# Mutating a nanobody against a MoaF-like domain

The target is a MoaF-like domain-containing protein from Bacteroidota.

Target sequence: MDKYRNPIFSCLMAVIFWNCSPNSSPKSEGLISKTLEYDYGESVYHLTIESDSTLHWTAVQGTEKGLQGREIYRANWISKDKLFITWGEENGTGVSQVLDFEKGKVFNHLLFGRELYAGEGSIKIVKDSL

Starting nanobody, numbered sequentially along the chain: QVQLVESGGGLVQPGGSLRLSCAASGFTLSYFNVNWYRQVPGQGLEWVTSIHRFGGIYYADSVKGRFTVSRDNPKSTVSLQMNSLKPEDTGVYYCMAALPYVDGNKHWGQGTQVTVSS

The two are predicted to dock like this:
Amino acid sequence: MDKYRNPIFSCLMAVIFWNCSPNSSPKSEGLISKTLEYDYGESVYHLTIESDSTLHWTAVQGTEKGLQGREIYRANWISKDKLFITWGEENGTGVSQVLDFEKGKVFNHLLFGRELYAGEGSIKIVKDSL
Amino acid sequence: QVQLVESGGGLVQPGGSLRLSCAASGFTLSYFNVNWYRQVPGQGLEWVTSIHRFGGIYYADSVKGRFTVSRDNPKSTVSLQMNSLKPEDTGVYYCMAALPYVDGNKHWGQGTQVTVSS
């Protein structure tokens, strides 16, 4: 019974594993200098991944339009199409997100001490850095 | 349990002053953007001022120089000082706390009546 694991299954599983396995630099590779548009409905943000550890965001629509920030982030690809990204802001707000580029969705968790808020929106790459 | 309550409204003569307060319970107001709106008789809801979570302050042109918004984080309150009041400032004043980044998480107060009349 040791032979019922077909090599074809192993190749398919290997492809899935390689897409899910981070390398020695599992950061935001492929997104550096790109700008993402986050659309939560009323609120819209532009977020540029500047480097492997810094990002810049601007509120372009909504109640905080014109507000911006530059943040230190940490990120890991959890699959070929899904990025887990987190940063903290100067007022102590924690922001954790899963970016699903396959479905064009963001799942966002905000942490204010022990207060938790969740929401979702859409994302797309709107341009390479100018 | 999440509650946002305005107070400080009343009747005042033109040229007078009022101080409105917006008090939060059940959540930490300092992480939210706080907005003041007013419902003026015969008109819709009108934005008055905002105080953002990083301290940015913005006013409608009609109140600029007369109104001052401030935040007291230890007291979990936002205040609106209204000076040089005009009959046009009459209305029900609402505070609204909004989360950054995500929509649909807005907390509204019940409103407080401000009447400016001679």
């Amino acid at each position: 019974m040791d032979k019922y694991r077909n090599p074809i299954f192993s190749c398919l599983m290997a492809v899935i594993f390689w897409n899910c396995s981070p390398n020695s630099s599992p950061k935001s590779e492929g997104l550096i200098s790109k700008t993402l548009e986050y659309d939560y409905g009323e609120s819209v943000y532009h977020l540029t991944i500047e480097s492997d550890s810094t990002l810049h965001w601007t509120a372009v629509q909504g109640t905080e339009k014109g507000l911006q920030g530059r943040e230190i982030y940490r990120a890991n690809w959890i699959s070929k199409d899904k990025l887990f990204i987190t940063w903290g802001e100067e007022n102590g707000t924690g922001v954790s997100q899963v970016l699903d580029f396959e479905k064009g969705k963001v799942f966002n968790h905000l942490l204010f001490g022990r207060e938790l808020y969740a929401g979702e929106g859409s994302i797309k790459i709107v341009k390479d850095s100018l | 349990q999440v509650q946002l309550v305005e107070s400080g409204g009343g009747l005042v003569q033109p040229g007078g002053s009022l101080r409105l307060s917006c008090a939060a319970s059940g959540f930490t107001l300092s992480y939210f953007n706080v907005n003041w709106y007013r419902q003026v008789p015969g008109q819709g809801l009108e934005w008055v001022t905002s105080i953002h979570r990083f301290g940015g302050i913005y006013y409608a042109d009609s109140v600029k120089g007369r109104f001052t918004v401030s935040r007291d984080n230890p007291k979990s309150t936002v205040s609106l000082q209204m000076n040089s009041l005009k009959p046009e400032d009459t209305g029900v004043y609402y505070c609204m706390a909004a989360l950054p980044y995500v929509d649909g998480n807005k907390h509204w107060g019940q409103g407080t009546q401000v009447t400016v009349s001679s």

Every structure and effect on binding described here is a computed prediction, not a measurement.

## CDR1 and its neighboring loops

The first step makes T28R and F32L in CDR1, where T28 hydrogen-bonds to target E115 and F32 rests on target F112 and Y117. The pair is predicted to be harmless, with no gain, so the starting design remains the parent. Neither new side chain holds a steady contact, but the nanobody's F27 now meets all three target residues and may compensate.

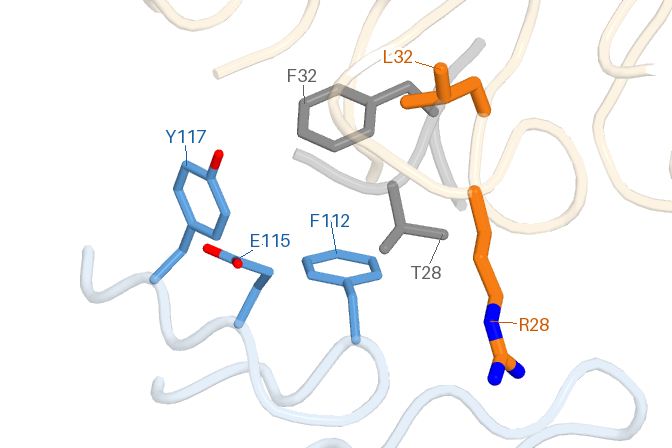
T28R and F32L near target F112, E115 and Y117, with old side chains gray, new ones orange and target residues blue. Throughout, dashed lines are the polar contacts of just the one model drawn; a bond that most other predictions lack is treated as absent in the text.

Next come Y31A and, in CDR2, F54Q. Y31 lies against target N91, G92 and F112, and F54 against target W57, L67 and E89 through N91. Predicted affinity falls. A31 keeps only F112 and Q54 merely grazes the surface, so lost ring packing at either site is the likely cost.

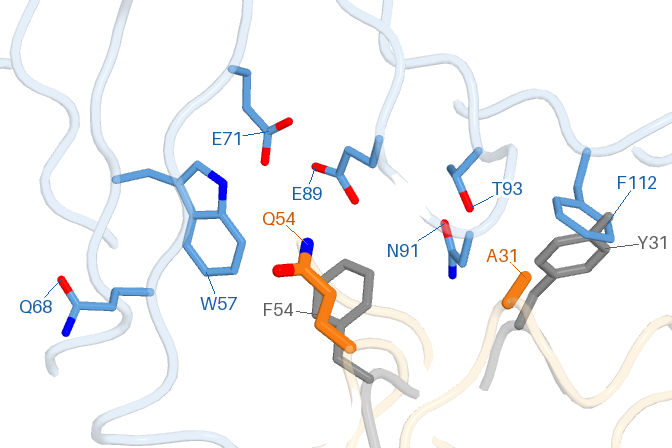
Y31A and F54Q among target W57, E89, N91 and F112.

## CDR3 and the site around target Y40 and Y45

F32A and N33P are combined with Y101H. Besides F32's packing, these touch N33's hydrogen bond to target E64 and a busy CDR3 position: Y101 sits among target Y40, Y45, V95 and L110 and hydrogen-bonds to E89. The calculation strongly disfavors the set. It yields no reliable pose, so blame cannot be assigned.

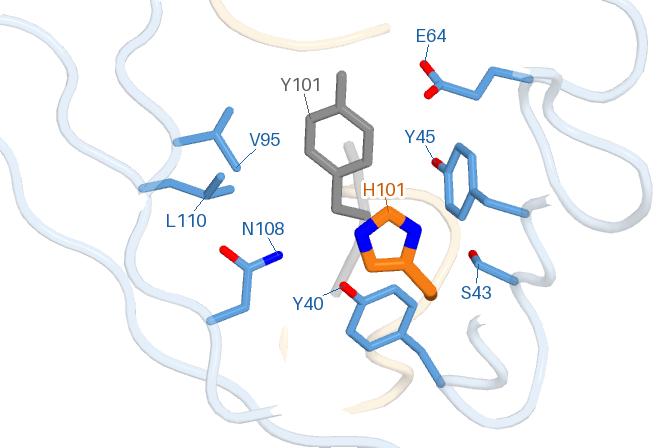
Y101H overlaid on the parent's pose, among target Y40, Y45, V95 and L110.

T28V and Y101R revisit the bond to target E115 and the same tyrosine site. They are predicted to destabilize the complex. V28 touches E115 without hydrogen bonding, while R101 forms a salt bridge to target E89 but loses V95. A charge pair may be a poor substitute for a ring in such hydrophobic surroundings.

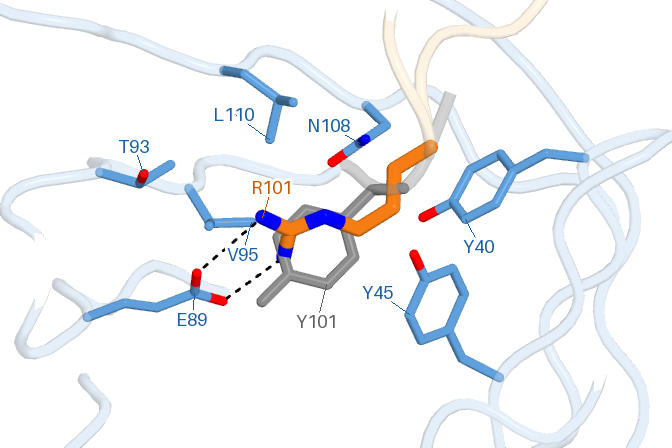
Y101R with target Y40, Y45, E89 and V95.

The following step joins F32L and Y101Q to D103P. With the two rings goes an aspartate that hydrogen-bonds to target S43 and the backbone of E42 and S43. Predicted affinity drops sharply, and the placement becomes uncertain. F32L was tolerated earlier, which points tentatively to the CDR3 mutations.

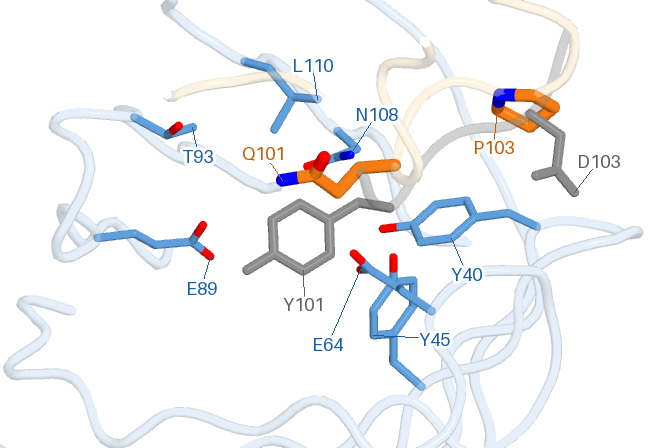
Y101Q and D103P near target Y40, Y45 and E89.

T28N, P100T and D103F replace the partner of target E115, a proline resting on target F112, and that same aspartate. The combination is predicted to be very harmful. With no dependable pose, I can only suspect that CDR3 misses the proline's rigidity or the aspartate's hydrogen bonds.

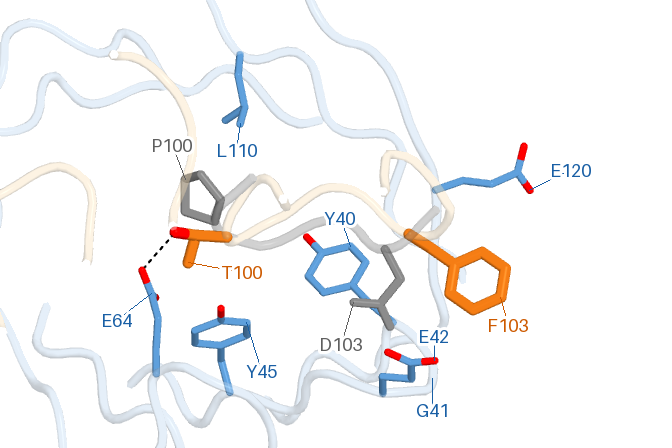
P100T and D103F near target Y40, E42 and L110.

## Around target N91 and the acidic pair E64 and E89

S30R, F54Y and V102M change one residue in each CDR. S30 only brushes target N91, F54 occupies the patch beside target W57 and L67, and V102 contacts target Y40, N108 and G119. The calculation strongly favors this variant, and it becomes the parent.

R30 hydrogen-bonds to the backbone of target N91. Y54 gives up some packing but bonds to target E89 and N91, as its added hydroxyl allows. The longer M102 reaches target L110, Y117 and A118. Each could plausibly help, and the step does not separate them.

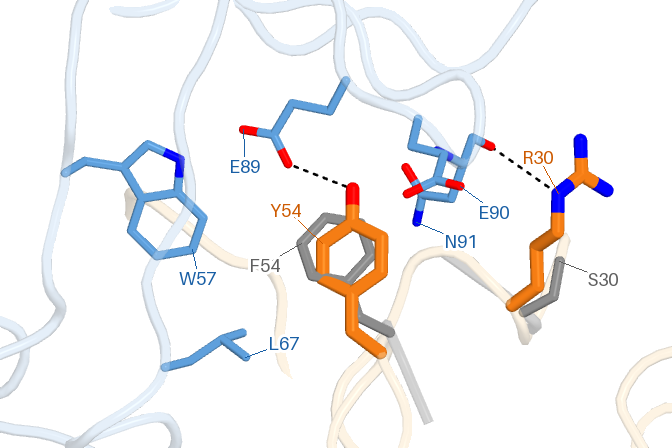
S30R and F54Y beside target E89, E90 and N91.

On this parent, R30M, R53L and P100S remove the new bond to target N91, the salt bridges from R53 to target E64 and E89, and a proline now touching target L110. Predicted affinity falls steeply, with no trustworthy pose. Leaving two target carboxylates without their countercharge is one possible cause.

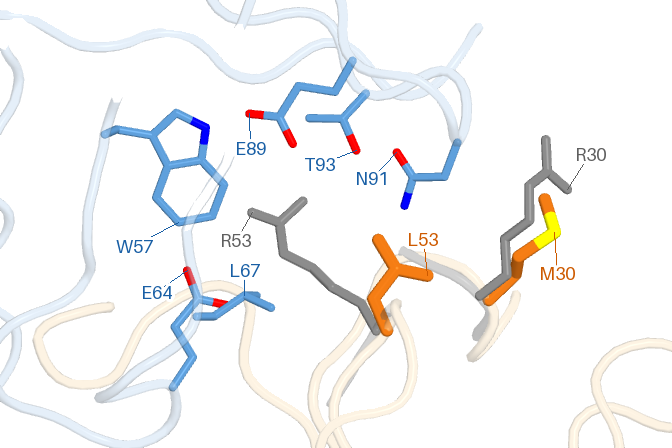
R30M and R53L overlaid on the parent's pose, near target E64, E89 and N91.

Y31I and D103K alter the ring spanning target N91, G92, T93 and F112, and the aspartate bonded to the target's E42–S43 loop. These are disfavored by the calculation. I31 retains only F112, and K103 only target Y40. Lysine might seem a better neighbor for E42, yet it forms no salt bridge and loses the hydrogen bonds, which may matter more than charge here.

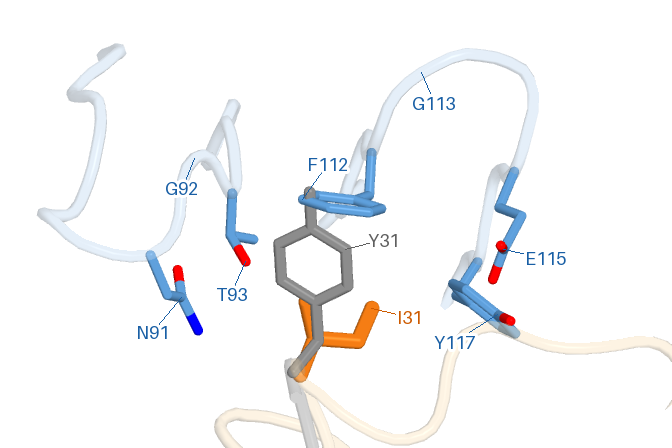
Y31I beside target N91, G92, T93 and F112.

T28H, H52Q and R53K come next. T28 bonds to target E115, H52 bonds to the backbone of target T63 and leans on E64, and R53 bridges the acidic pair. The set is predicted to destabilize the complex severely, and no convincing pose emerges. Lysine keeps the charge but may be unable to span two carboxylates as arginine does, though its companions could also be responsible.

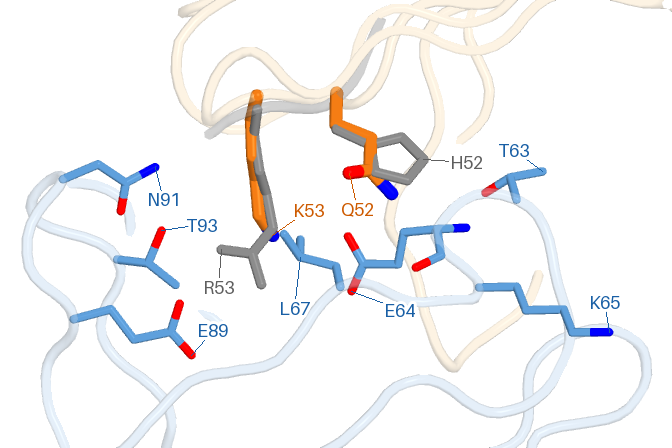
H52Q and R53K overlaid on the parent's pose, near target T63, E64 and E89.

## The target's T63 loop and its F112–Y117 face

Y31F, H52T and A98E modify the ring over target N91 and F112, the histidine at target T63 and E64, and a CDR3 alanine in faint contact with T63. Predicted affinity rises, and all three are carried forward.

F31 keeps all of the tyrosine's packing, so the hydroxyl seems dispensable. T52 still touches target E64, E98 hydrogen-bonds to target T63, and the nanobody's Y58 gains a bond to the backbone of target K65. A better hold on this loop may outweigh E98's proximity to the like-charged target E42.

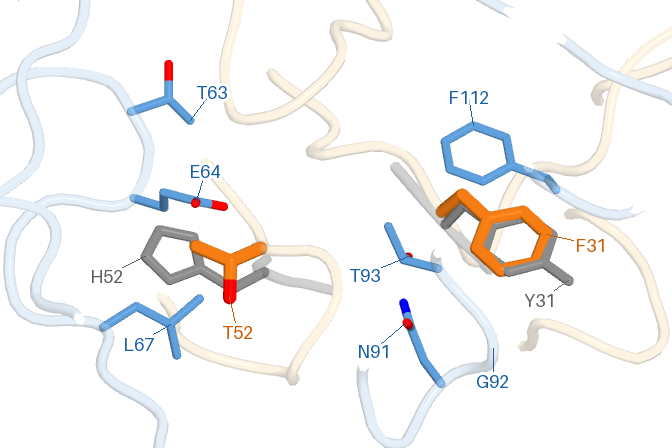
Y31F and H52T with target T63, E64, N91 and F112.

F27A, T28Y and Y101H follow. F27 skims target E115 and Y117, T28 still bonds to E115, and Y101 fills its site between target Y40 and L110. The result is predicted to be harmful. A27 contributes little and Y28 finds no steady partner. H101 keeps the bond to target E89 but loses packing against Y40, V95 and L110, suggesting that polar contacts alone do not satisfy this site.

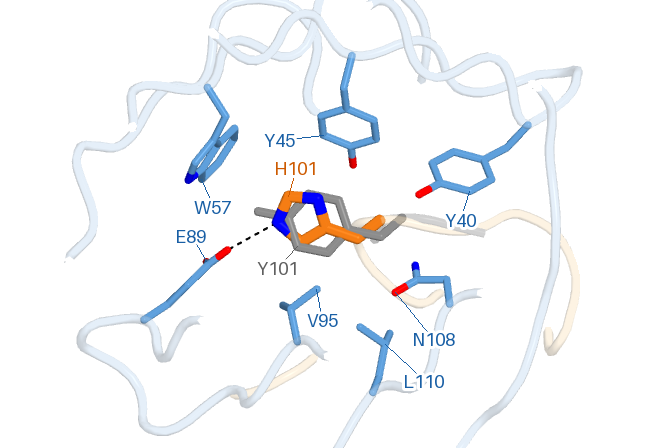
Y101H among target Y40, Y45, E89, V95 and L110.

Then come F32W, at a ring now touching only target Y117, and G56A, at a CDR2 glycine with no steady contact. The pair is predicted to stabilize the complex and gives the new parent. W32 still rests on Y117, and A56 just reaches target L67. The contacts do not really explain the gain, although a broader ring or stiffer loop could contribute.

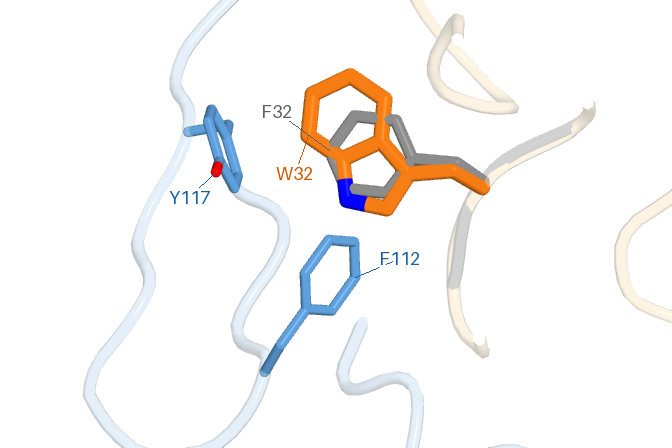
F32W beside target F112 and Y117.

R30Y, F31M and Y58R replace the residue bonded to target N91, the ring beside it, and the partner of target K65. Predicted affinity is essentially unchanged, and the parent stays. Y30 bonds to N91 through its own backbone and touches target F112, M31 covers target T93, F112 and Y117, and R58 loses the K65 bond. Gains and losses may cancel.

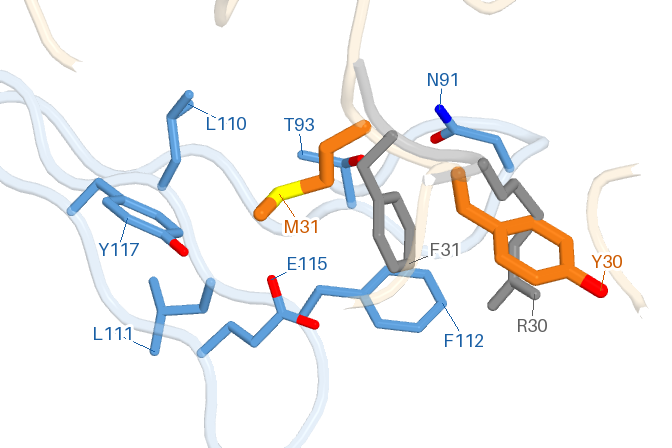
R30Y and F31M near target N91, T93, F112 and Y117.

R53M and Y58N remove the salt bridges to target E64 and E89 and the bond to target K65. The calculation disfavors them heavily. M53 hardly meets the surface, N58 has no stable contact, and the nanobody's Y101 loses target Y40 and V95. Because the K65 bond was lost without net harm in the preceding step, R53M is the likelier cause.

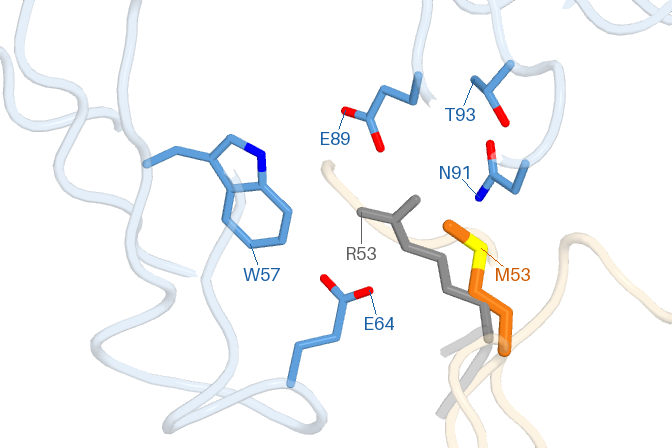
R53M near target E64, E89 and N91.

## What the target asks of a binder

The best design carries S30R, Y31F, F32W, H52T, F54Y, G56A, A98E and V102M. It is strongly favored over the start by the calculation, with a confidently predicted interface.

Final sequence: QVQLVESGGGLVQPGGSLRLSCAASGFTLRFWNVNWYRQVPGQGLEWVTSITRYGAIYYADSVKGRFTVSRDNPKSTVSLQMNSLKPEDTGVYYCMAELPYMDGNKHWGQGTQVTVSS

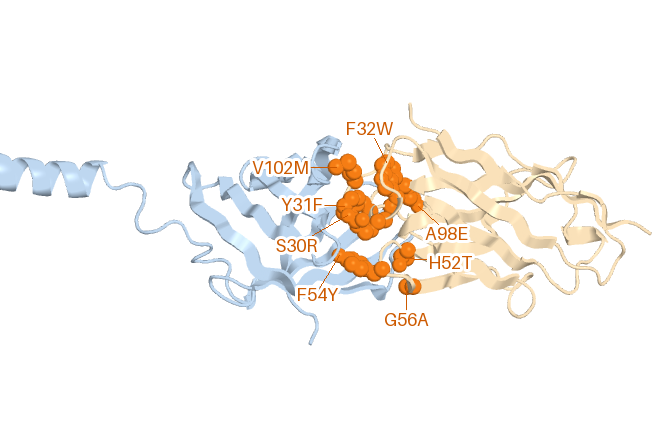
The final complex, with the target pale blue, the nanobody pale orange and side chains that differ from the start as orange spheres.

Mutations always came in groups, so single-position preferences are inferences. The predictions favor two anchors on the nanobody: arginine at 53, between target E64 and E89, and tyrosine at 101, packed among target Y40, Y45, V95 and L110 while bonding to E89. Every variant replacing either fared worse, as did those replacing P100 or D103, the partner of the target's E42–S43 loop.

Around these, the predictions favor tyrosine at 54 for target E89 and N91, phenylalanine or perhaps methionine at 31 over target F112, and tryptophan at 32 and methionine at 102 against target Y117. Hydrogen bonds from R30 to target N91 and from E98 to target T63 also accompany the gains. Positions 28, 30 and 58 can tolerate some change. Avoid small or branched side chains at 31, losing the ring at 54, and trading established packing or hydrogen bonds for a positive charge simply because a target glutamate is nearby.